# Side-chain swaps in a minibinder against a DUF2442 protein

The target was a DUF2442 domain-containing protein from Gammaproteobacteria, possibly just one domain of it.

Target sequence: MPTPIKWRVNAVEVVGHLSLLVTFNDGTQGRVTIAPQWLTGVFADLQQPDMFKAVFVEHGAVTWENGLDLDPKSMYDAIAAHGHYNIV

Starting minibinder: HKLSLSELIAVALSHGIFPASEKFREKAKYASKSEILELRSKFANSPLAKEFLKRRKEVKKKALSDEDYDKAMDEVTEEFATKYAKELLNQ

Here is the predicted structure of the unmutated complex.
Amino acid sequence: MPTPIKWRVNAVEVVGHLSLLVTFNDGTQGRVTIAPQWLTGVFADLQQPDMFKAVFVEHGAVTWENGLDLDPKSMYDAIAAHGHYNIV
Amino acid sequence: HKLSLSELIAVALSHGIFPASEKFREKAKYASKSEILELRSKFANSPLAKEFLKRRKEVKKKALSDEDYDKAMDEVTEEFATKYAKELLNQ
Repeated sequence: MPTPIKWRVNAVEVVGHLSLLVTFNDGTQGRVTIAPQWLTGVFADLQQPDMFKAVFVEHGAVTWENGLDLDPKSMYDAIAAHGHYNIV
Repeated sequence: HKLSLSELIAVALSHGIFPASEKFREKAKYASKSEILELRSKFANSPLAKEFLKRRKEVKKKALSDEDYDKAMDEVTEEFATKYAKELLNQ
């Protein structure tokens, strides 16, 4: 049985405005927040609550149906080091 | 060590909010956050951004391995970074 890559995501939950709780394959868990400055132009759709809440995990990444997703290794490194990741 | 415009845009399209391969994460070390954010914002307001997301959605529909998925997404990122760099240089 292959060992899952530890920095890939296995669960995500919305916990507030532009805020997620992310769980990785090794059990590491932390909050992720997204500053709205990253969500401009066509990417601003993610600020709509119904869109944001429709988050899921695919290929070990937090993803949305509109084609946006989050870099899992950057989240993992920040959460492992600091307990959270604020995308600012 | 300086990134080309195309490389800087690829970093901007893959950094933070998009899945990144090791390829783009390593290049991000040579770009400032303000450069990344500015180019990302400019791209997001360009005509290419909607097509970029459509191409990513097409990749997501395929039953790919994680490795093939990452490669396909890297290729989409490189294609659109190249296209946008050409647009900026031709202004």

Every structure here, and every gain, loss or tie, was a computational estimate rather than a measurement.

## Round 1: R40F

Binder R40, in helix 3, lay against target W38 and F43 and hydrogen-bonded to the W38 backbone. There was reason to expect that R40F made binding stronger, and it became the baseline.

Phenylalanine gave up the hydrogen bond but kept both aromatic neighbours, while binder I17 gained contact with target L68 and lost L70. A flat, nonpolar ring probably suited this aromatic patch better than a charged group did.

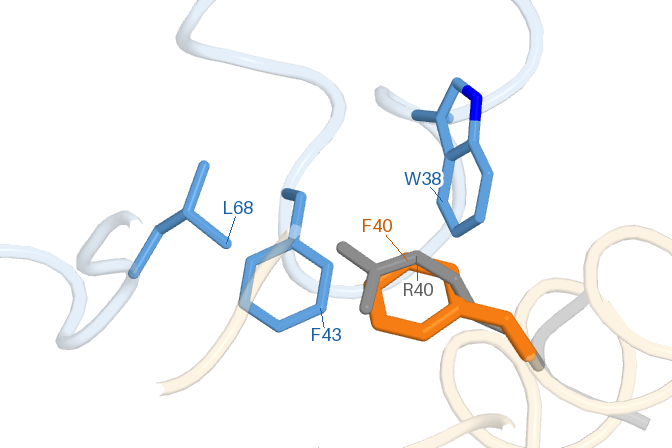
R40F beside target W38, F43 and L68, with the old side chain in gray, the new one in orange and target residues in blue. Here and below, any dashes link polar atoms that lie close in one sampled model; the discussion ignores those that don't recur across predictions.

## Round 2: F18M

Binder F18, in a loop, rested on target F43 and L68. My guess from the modelling was that F18M strengthened binding, so it was carried forward.

Methionine only grazed target L68, D69 and D71, but its binder neighbours I17 and P19 both picked up target L70. A slimmer, flexible side chain may have let the loop settle.

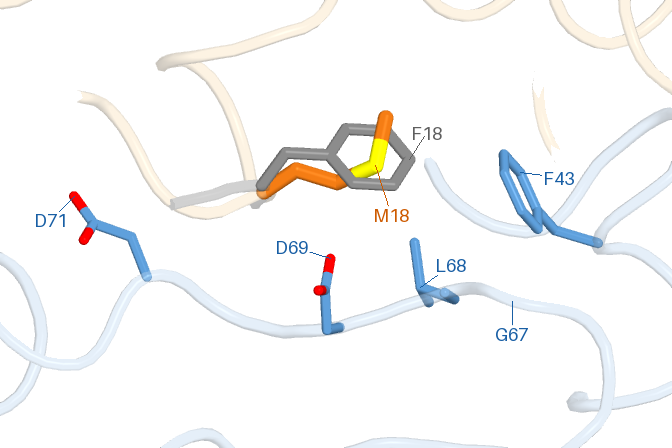
F18M with target F43, L68, D69 and D71.

## Round 3: F40Q and A44I

In binder helix 3, F40 touched target W38 and F43, while A44 met F43 and made a backbone hydrogen bond with V42. With F40Q and A44I swapped in, the design ended up a far weaker predicted binder, and the baseline stood.

Glutamine kept only target W38, while isoleucine spread across W38, V42 and F43. Losing the ring or crowding its neighbourhood could have been responsible, and this pair could not separate the two.

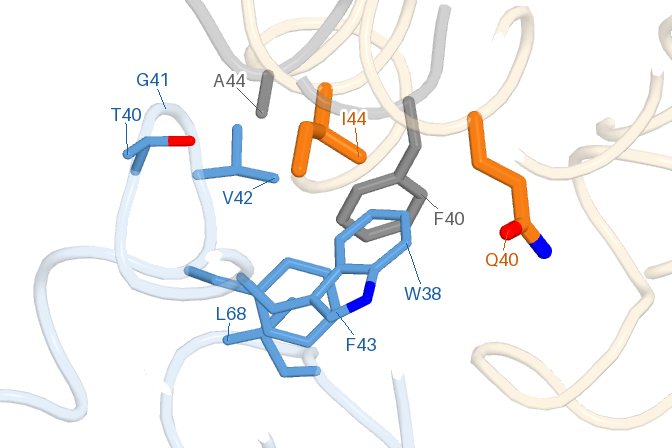
F40Q and A44I among target W38, V42, F43 and L68.

## Round 4: A44I

This time binder A44, next to target V42 and F43, changed alone. Against the baseline, the A44I variant lost heavily on predicted affinity and was dropped.

Isoleucine kept the backbone bond and added packing with target V42, but binder I17 lost target L68, L70 and I87. Bulk so close to the target backbone probably disturbed the fit elsewhere. A44I was therefore damaging enough by itself, leaving the cost of F40Q unknown.

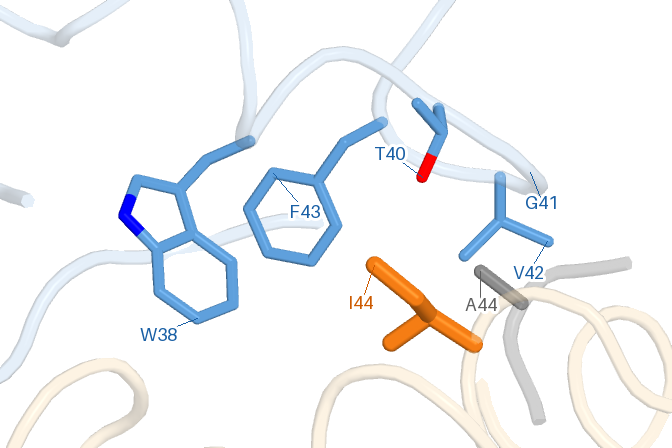
A44I near target G41, V42 and F43.

## Round 5: M18L and P19G

In the binder loop, M18 skimmed target L68, D69 and D71, and P19 lay along D69 through P72. M18L with P19G was worth a look because it was predicted to impair binding. Neither swap was kept.

Leucine made contact with target L68, but glycine offered only a backbone hydrogen bond to D69. I suspected the loss of proline's surface and stiffness, though leucine could have contributed.

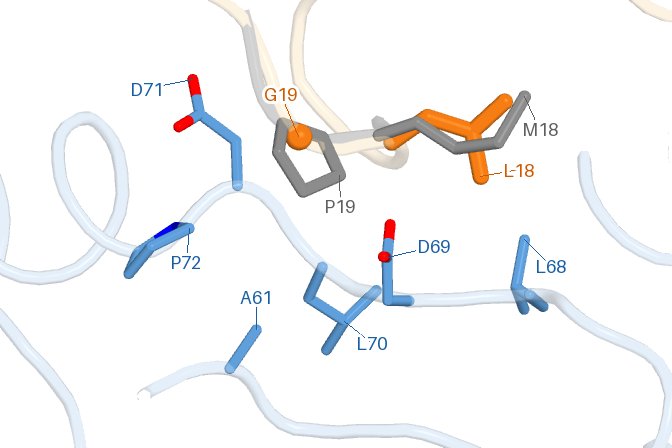
M18L and P19G along target L68, D69, L70, D71 and P72.

## Round 6: L37Q

Binder L37, in helix 3, leaned on target Q37 and W38. Carrying L37Q, the modelled complex appeared about as stable as the baseline, which stayed in place.

Glutamine preserved both contacts and added a hydrogen bond to the backbone of target Q37. That bond may have just offset the cost of putting a polar group there.

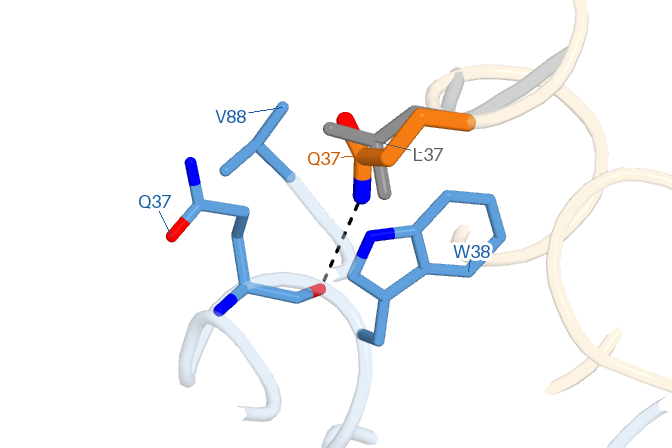
Binder L37Q beside target Q37, W38 and V88.

## Round 7: F40L

Binder F40 sat against the rings of target W38 and F43. There was reason to expect that F40L made binding much weaker, so phenylalanine stayed.

Leucine reached both residues, but binder I17 lost target L68, L70 and its backbone bond to D71. Being nonpolar was apparently not enough. The ring's size and shape seemed to matter, perhaps also for seating the loop.

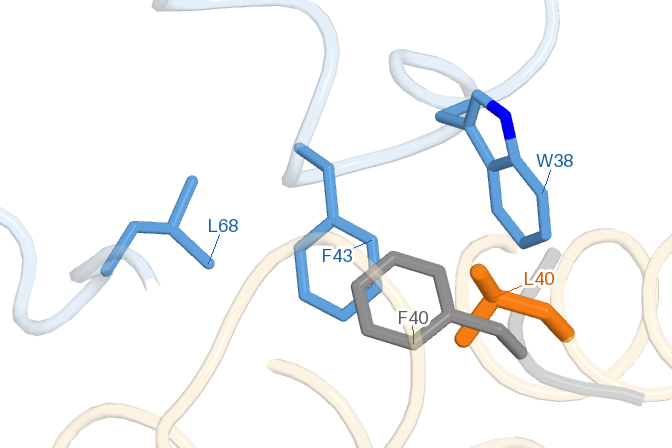
F40L with target W38, F43 and L68.

## Round 8: I17K

Binder loop residue I17 nestled among target W38, L68, L70 and I87, with a backbone hydrogen bond to D71. My guess from the predictions was that I17K weakened binding severely, and it was discarded.

Lysine retained only target I87, and binder P19 came away from target L70, D71 and P72. This hydrophobic pocket probably could not accommodate a long, charged side chain.

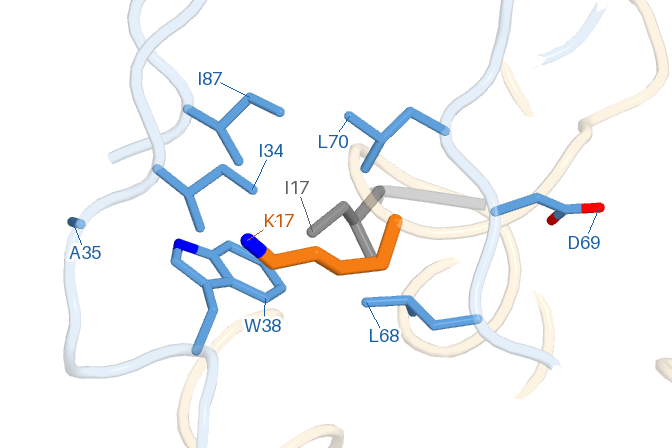
I17K among target W38, L68, L70 and I87.

## Round 9: A20L

Binder A20, in the same loop, made only glancing contact with target D71. Swapping in A20L gave a weaker predicted binder, leaving the baseline unchanged.

The new residue hydrogen-bonded to target D71 through its backbone, but its side chain found no packing partner. Extra hydrophobic bulk beside an aspartate may have had little to offer, though the contacts did not clearly explain the loss.

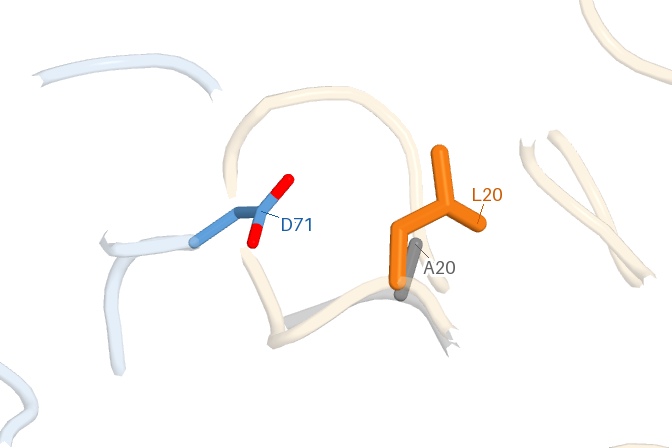
A20L next to target D71.

## Round 10: I36L and L53A

Binder I36, in helix 3, touched target W38, and binder L53, in helix 4, covered target V42, F43 and G67. Against the baseline, the variant with I36L and L53A lost on computed affinity and was set aside.

The new leucine only brushed target W38, and alanine scarcely reached V42 and N66. Packing thinned at both sites, so either swap could have been responsible.

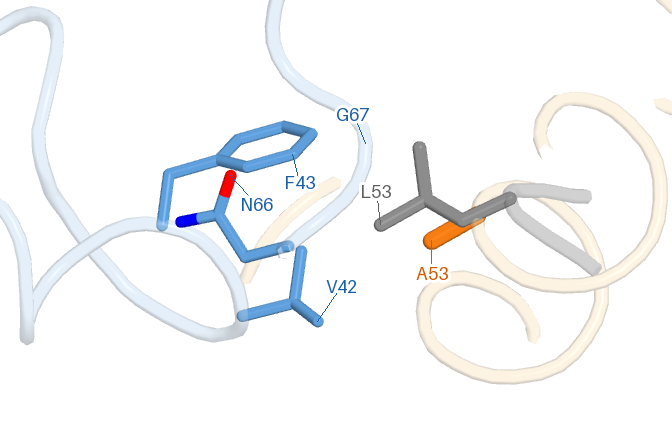
L53A facing target V42, F43, N66 and G67.

## Round 11: K60R

Binder K60, in helix 4, formed salt bridges with target E58 and D69 and also contacted H59. K60R was worth a look because it impaired predicted binding despite preserving the charge. It was not adopted.

Arginine kept the bridge to target E58 and reached T63 and the W64 backbone, but lost D69 and H59. Lysine's compact tip seemed better placed to serve both acids.

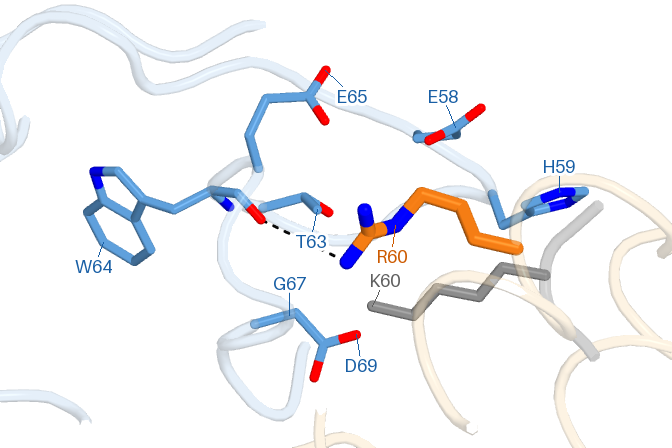
K60R with target E58, H59, T63, W64 and D69.

## Round 12: L53Q

Binder L53 lay over target V42, F43 and G67. Carrying L53Q, the predicted complex appeared far less stable than the baseline, so leucine remained.

Glutamine held on to target V42 and hydrogen-bonded to the N66 backbone, but left F43 and G67. The new bond probably could not repay the loss of nonpolar cover, which was also missing with alanine.

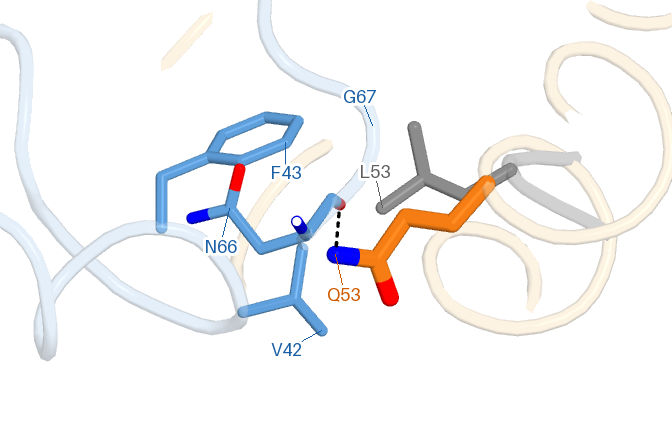
L53Q with target V42, F43, N66 and G67.

## Round 13: N45S and K60Y

Binder N45, in helix 3, hydrogen-bonded to target T40 and the G41 backbone, while binder K60 bridged target E58 and D69. There was reason to expect that N45S with K60Y made binding far weaker, and both were dropped.

The binder docked differently. Serine hardly reached target G41, and tyrosine lay against A61, D69, D71 and P72, with hydrogen bonds to R8 and D69 but no salt bridges. Removing polar anchors at both sites may have let the binder move, but neither swap was tested alone.

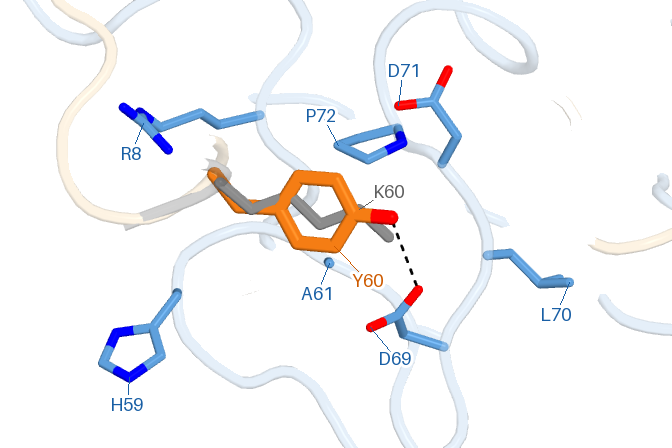
K60Y near target R8, A61, D69, D71 and P72, with the old binder overlaid on the new pose.

## Round 14: I17L

Binder I17 occupied the pocket lined by target W38, L68, L70 and I87. My guess from the model was that I17L weakened binding, and the baseline held.

Leucine kept only target L68, and the backbone bond to D71 disappeared. Since the two side chains are isomers, shape was the likely issue: branching farther from the backbone seemed to fit poorly.

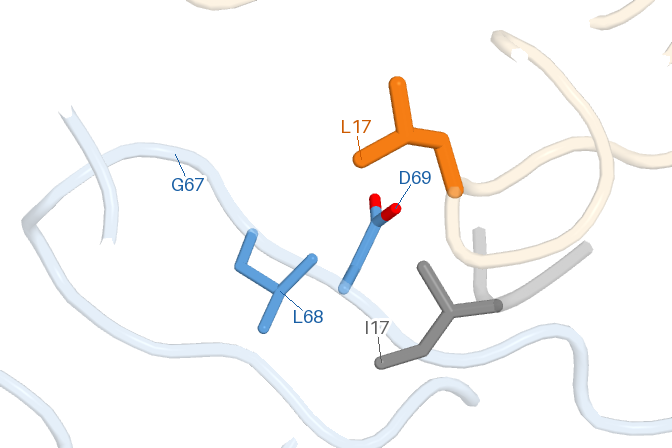
I17L near target G67, L68 and D69, with the old binder overlaid on the new pose.

## Round 15: I17P and S41N

Binder I17 sat in that same pocket, and binder S41, in helix 3, hydrogen-bonded to target T40. With I17P and S41N swapped in, the design ended up a stronger predicted binder and became the new baseline.

Proline gave up target L68 but kept W38, L70, I87 and the backbone bond to D71. Asparagine still bonded to T40 and also reached the backbone of target Q37. A stiffer loop, the added bond or both could have explained the gain.

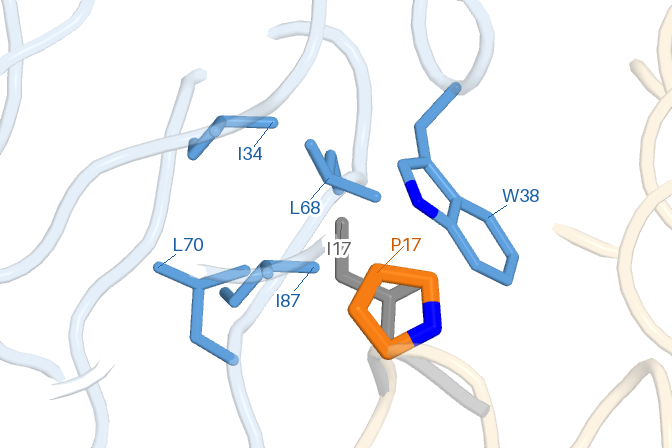
I17P among target I34, W38, L68, L70 and I87.

## Round 16: L53V and R56L

In binder helix 4, L53 covered target V42, F43 and G67, and R56 formed a salt bridge with target D69. Against the baseline, the variant with L53V and R56L lost badly on predicted affinity and was abandoned.

Valine reached only target F43, and the new leucine just grazed G67. Binder P17 also lost its bond to target D71. Reduced packing and the missing salt bridge were both plausible causes.

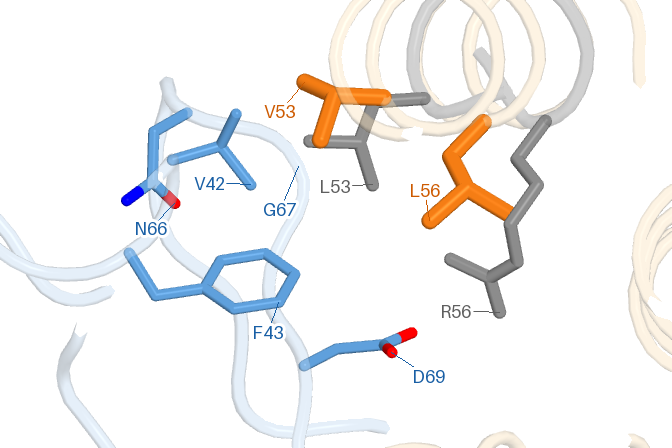
L53V and R56L near target V42, F43, G67 and D69.

## Round 17: E22W

Binder E22, in helix 2, was only just in contact with target K73. E22W was worth a look because it sharply impaired modelled binding. Glutamate was retained.

Tryptophan lay against target K73, but binder P17 lost target L70, I87 and its bond to D71. The large ring may have displaced the loop, and any attraction between glutamate and lysine was gone too.

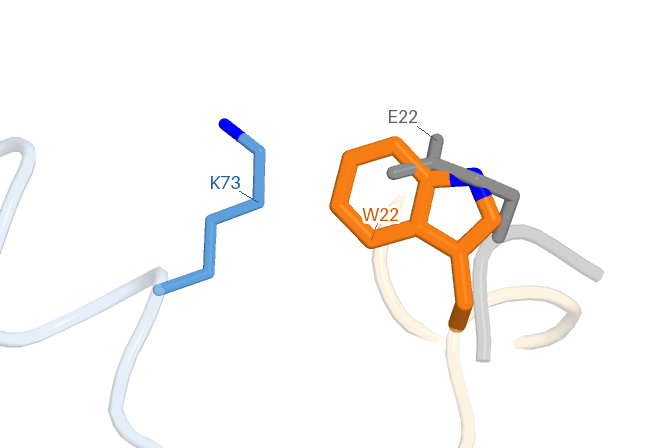
E22W beside target K73.

## Round 18: K57R

Binder K57, in helix 4, hydrogen-bonded to the backbone of target E65. Carrying K57R, the computed complex appeared roughly as stable as the baseline, which was kept.

Arginine lost the bond and remained only marginally in touch with target E65. That suggested the bond contributed little, or that a nearby positive charge was enough.

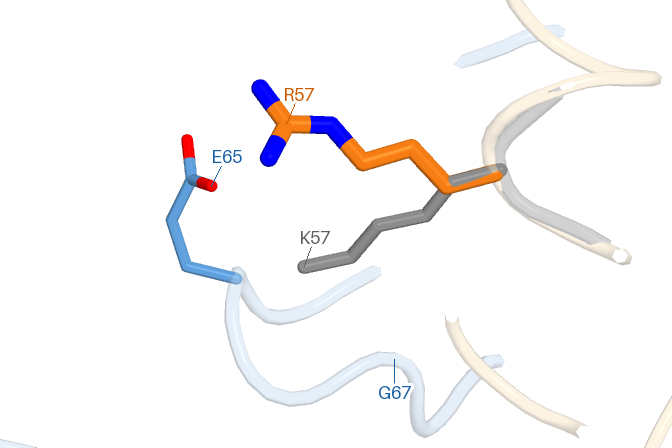
K57R near target E65 and G67.

## Round 19: K33W and A49Y

Binder K33, in helix 3, skimmed target V88, and binder A49, in helix 4, touched target V42. There was reason to expect that K33W with A49Y made binding much weaker, so neither was carried forward.

The binder moved on the target. Tryptophan merely brushed target Q37, W38 and V88, while tyrosine pressed against V42 and F43. Binder P17 and P19 both lost target L70. Tyrosine may have acted as a wedge, although tryptophan could not be ruled out.

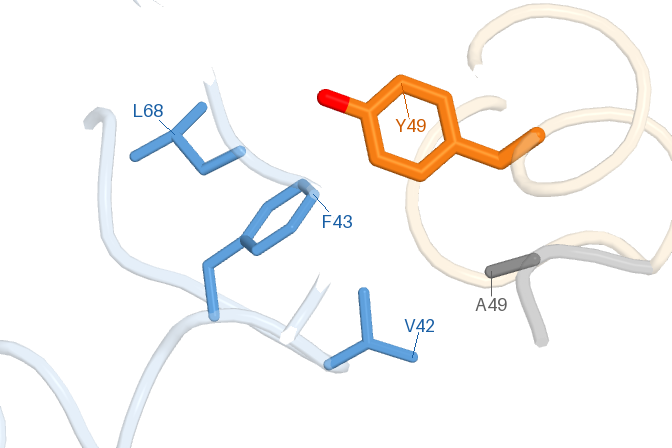
A49Y with target V42, F43 and L68.

## What the target wanted

The best design came from round 15 and carried I17P, F18M, R40F and S41N. Its predicted binding was far better than the starting design's, and its interface was modelled with confidence.

Final sequence: HKLSLSELIAVALSHGPMPASEKFREKAKYASKSEILELFNKFANSPLAKEFLKRRKEVKKKALSDEDYDKAMDEVTEEFATKYAKELLNQ

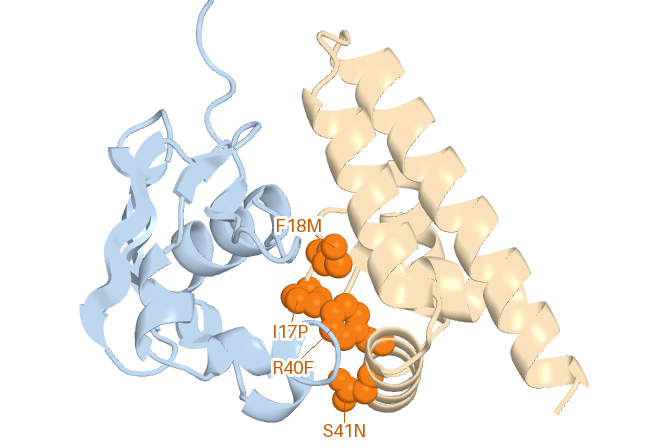
The whole final complex, with the target in pale blue, the binder in pale orange and the side chains changed from the start as orange spheres.

The predictions favored close-fitting cover of the target's hydrophobic surface. That meant phenylalanine at binder 40 against target W38 and F43, leucine at binder 53 over target V42 and F43, and a small alanine at binder 44. In the binder loop, they favored isoleucine or proline (tested only with S41N) at 17 for the target's W38, L70 and I87 pocket, and methionine over phenylalanine at 18. Binder P19 stayed along target D69 through P72.

Among polar contacts, they favored lysine at binder 60 between target E58 and D69. The best design also kept binder R56 paired with target D69 and binder N41 and N45 bonded to target T40, though none of these was tested alone. Binder 37 tolerated glutamine, and 57 tolerated arginine.

The predictions argued against lysine at binder 17, glutamine at 53, and added bulk at 20, 22 or 44. Even conservative swaps such as I17L and K60R fared worse, and new local contacts were often a poor trade when the binder loop lost its hold around target L70 and D71.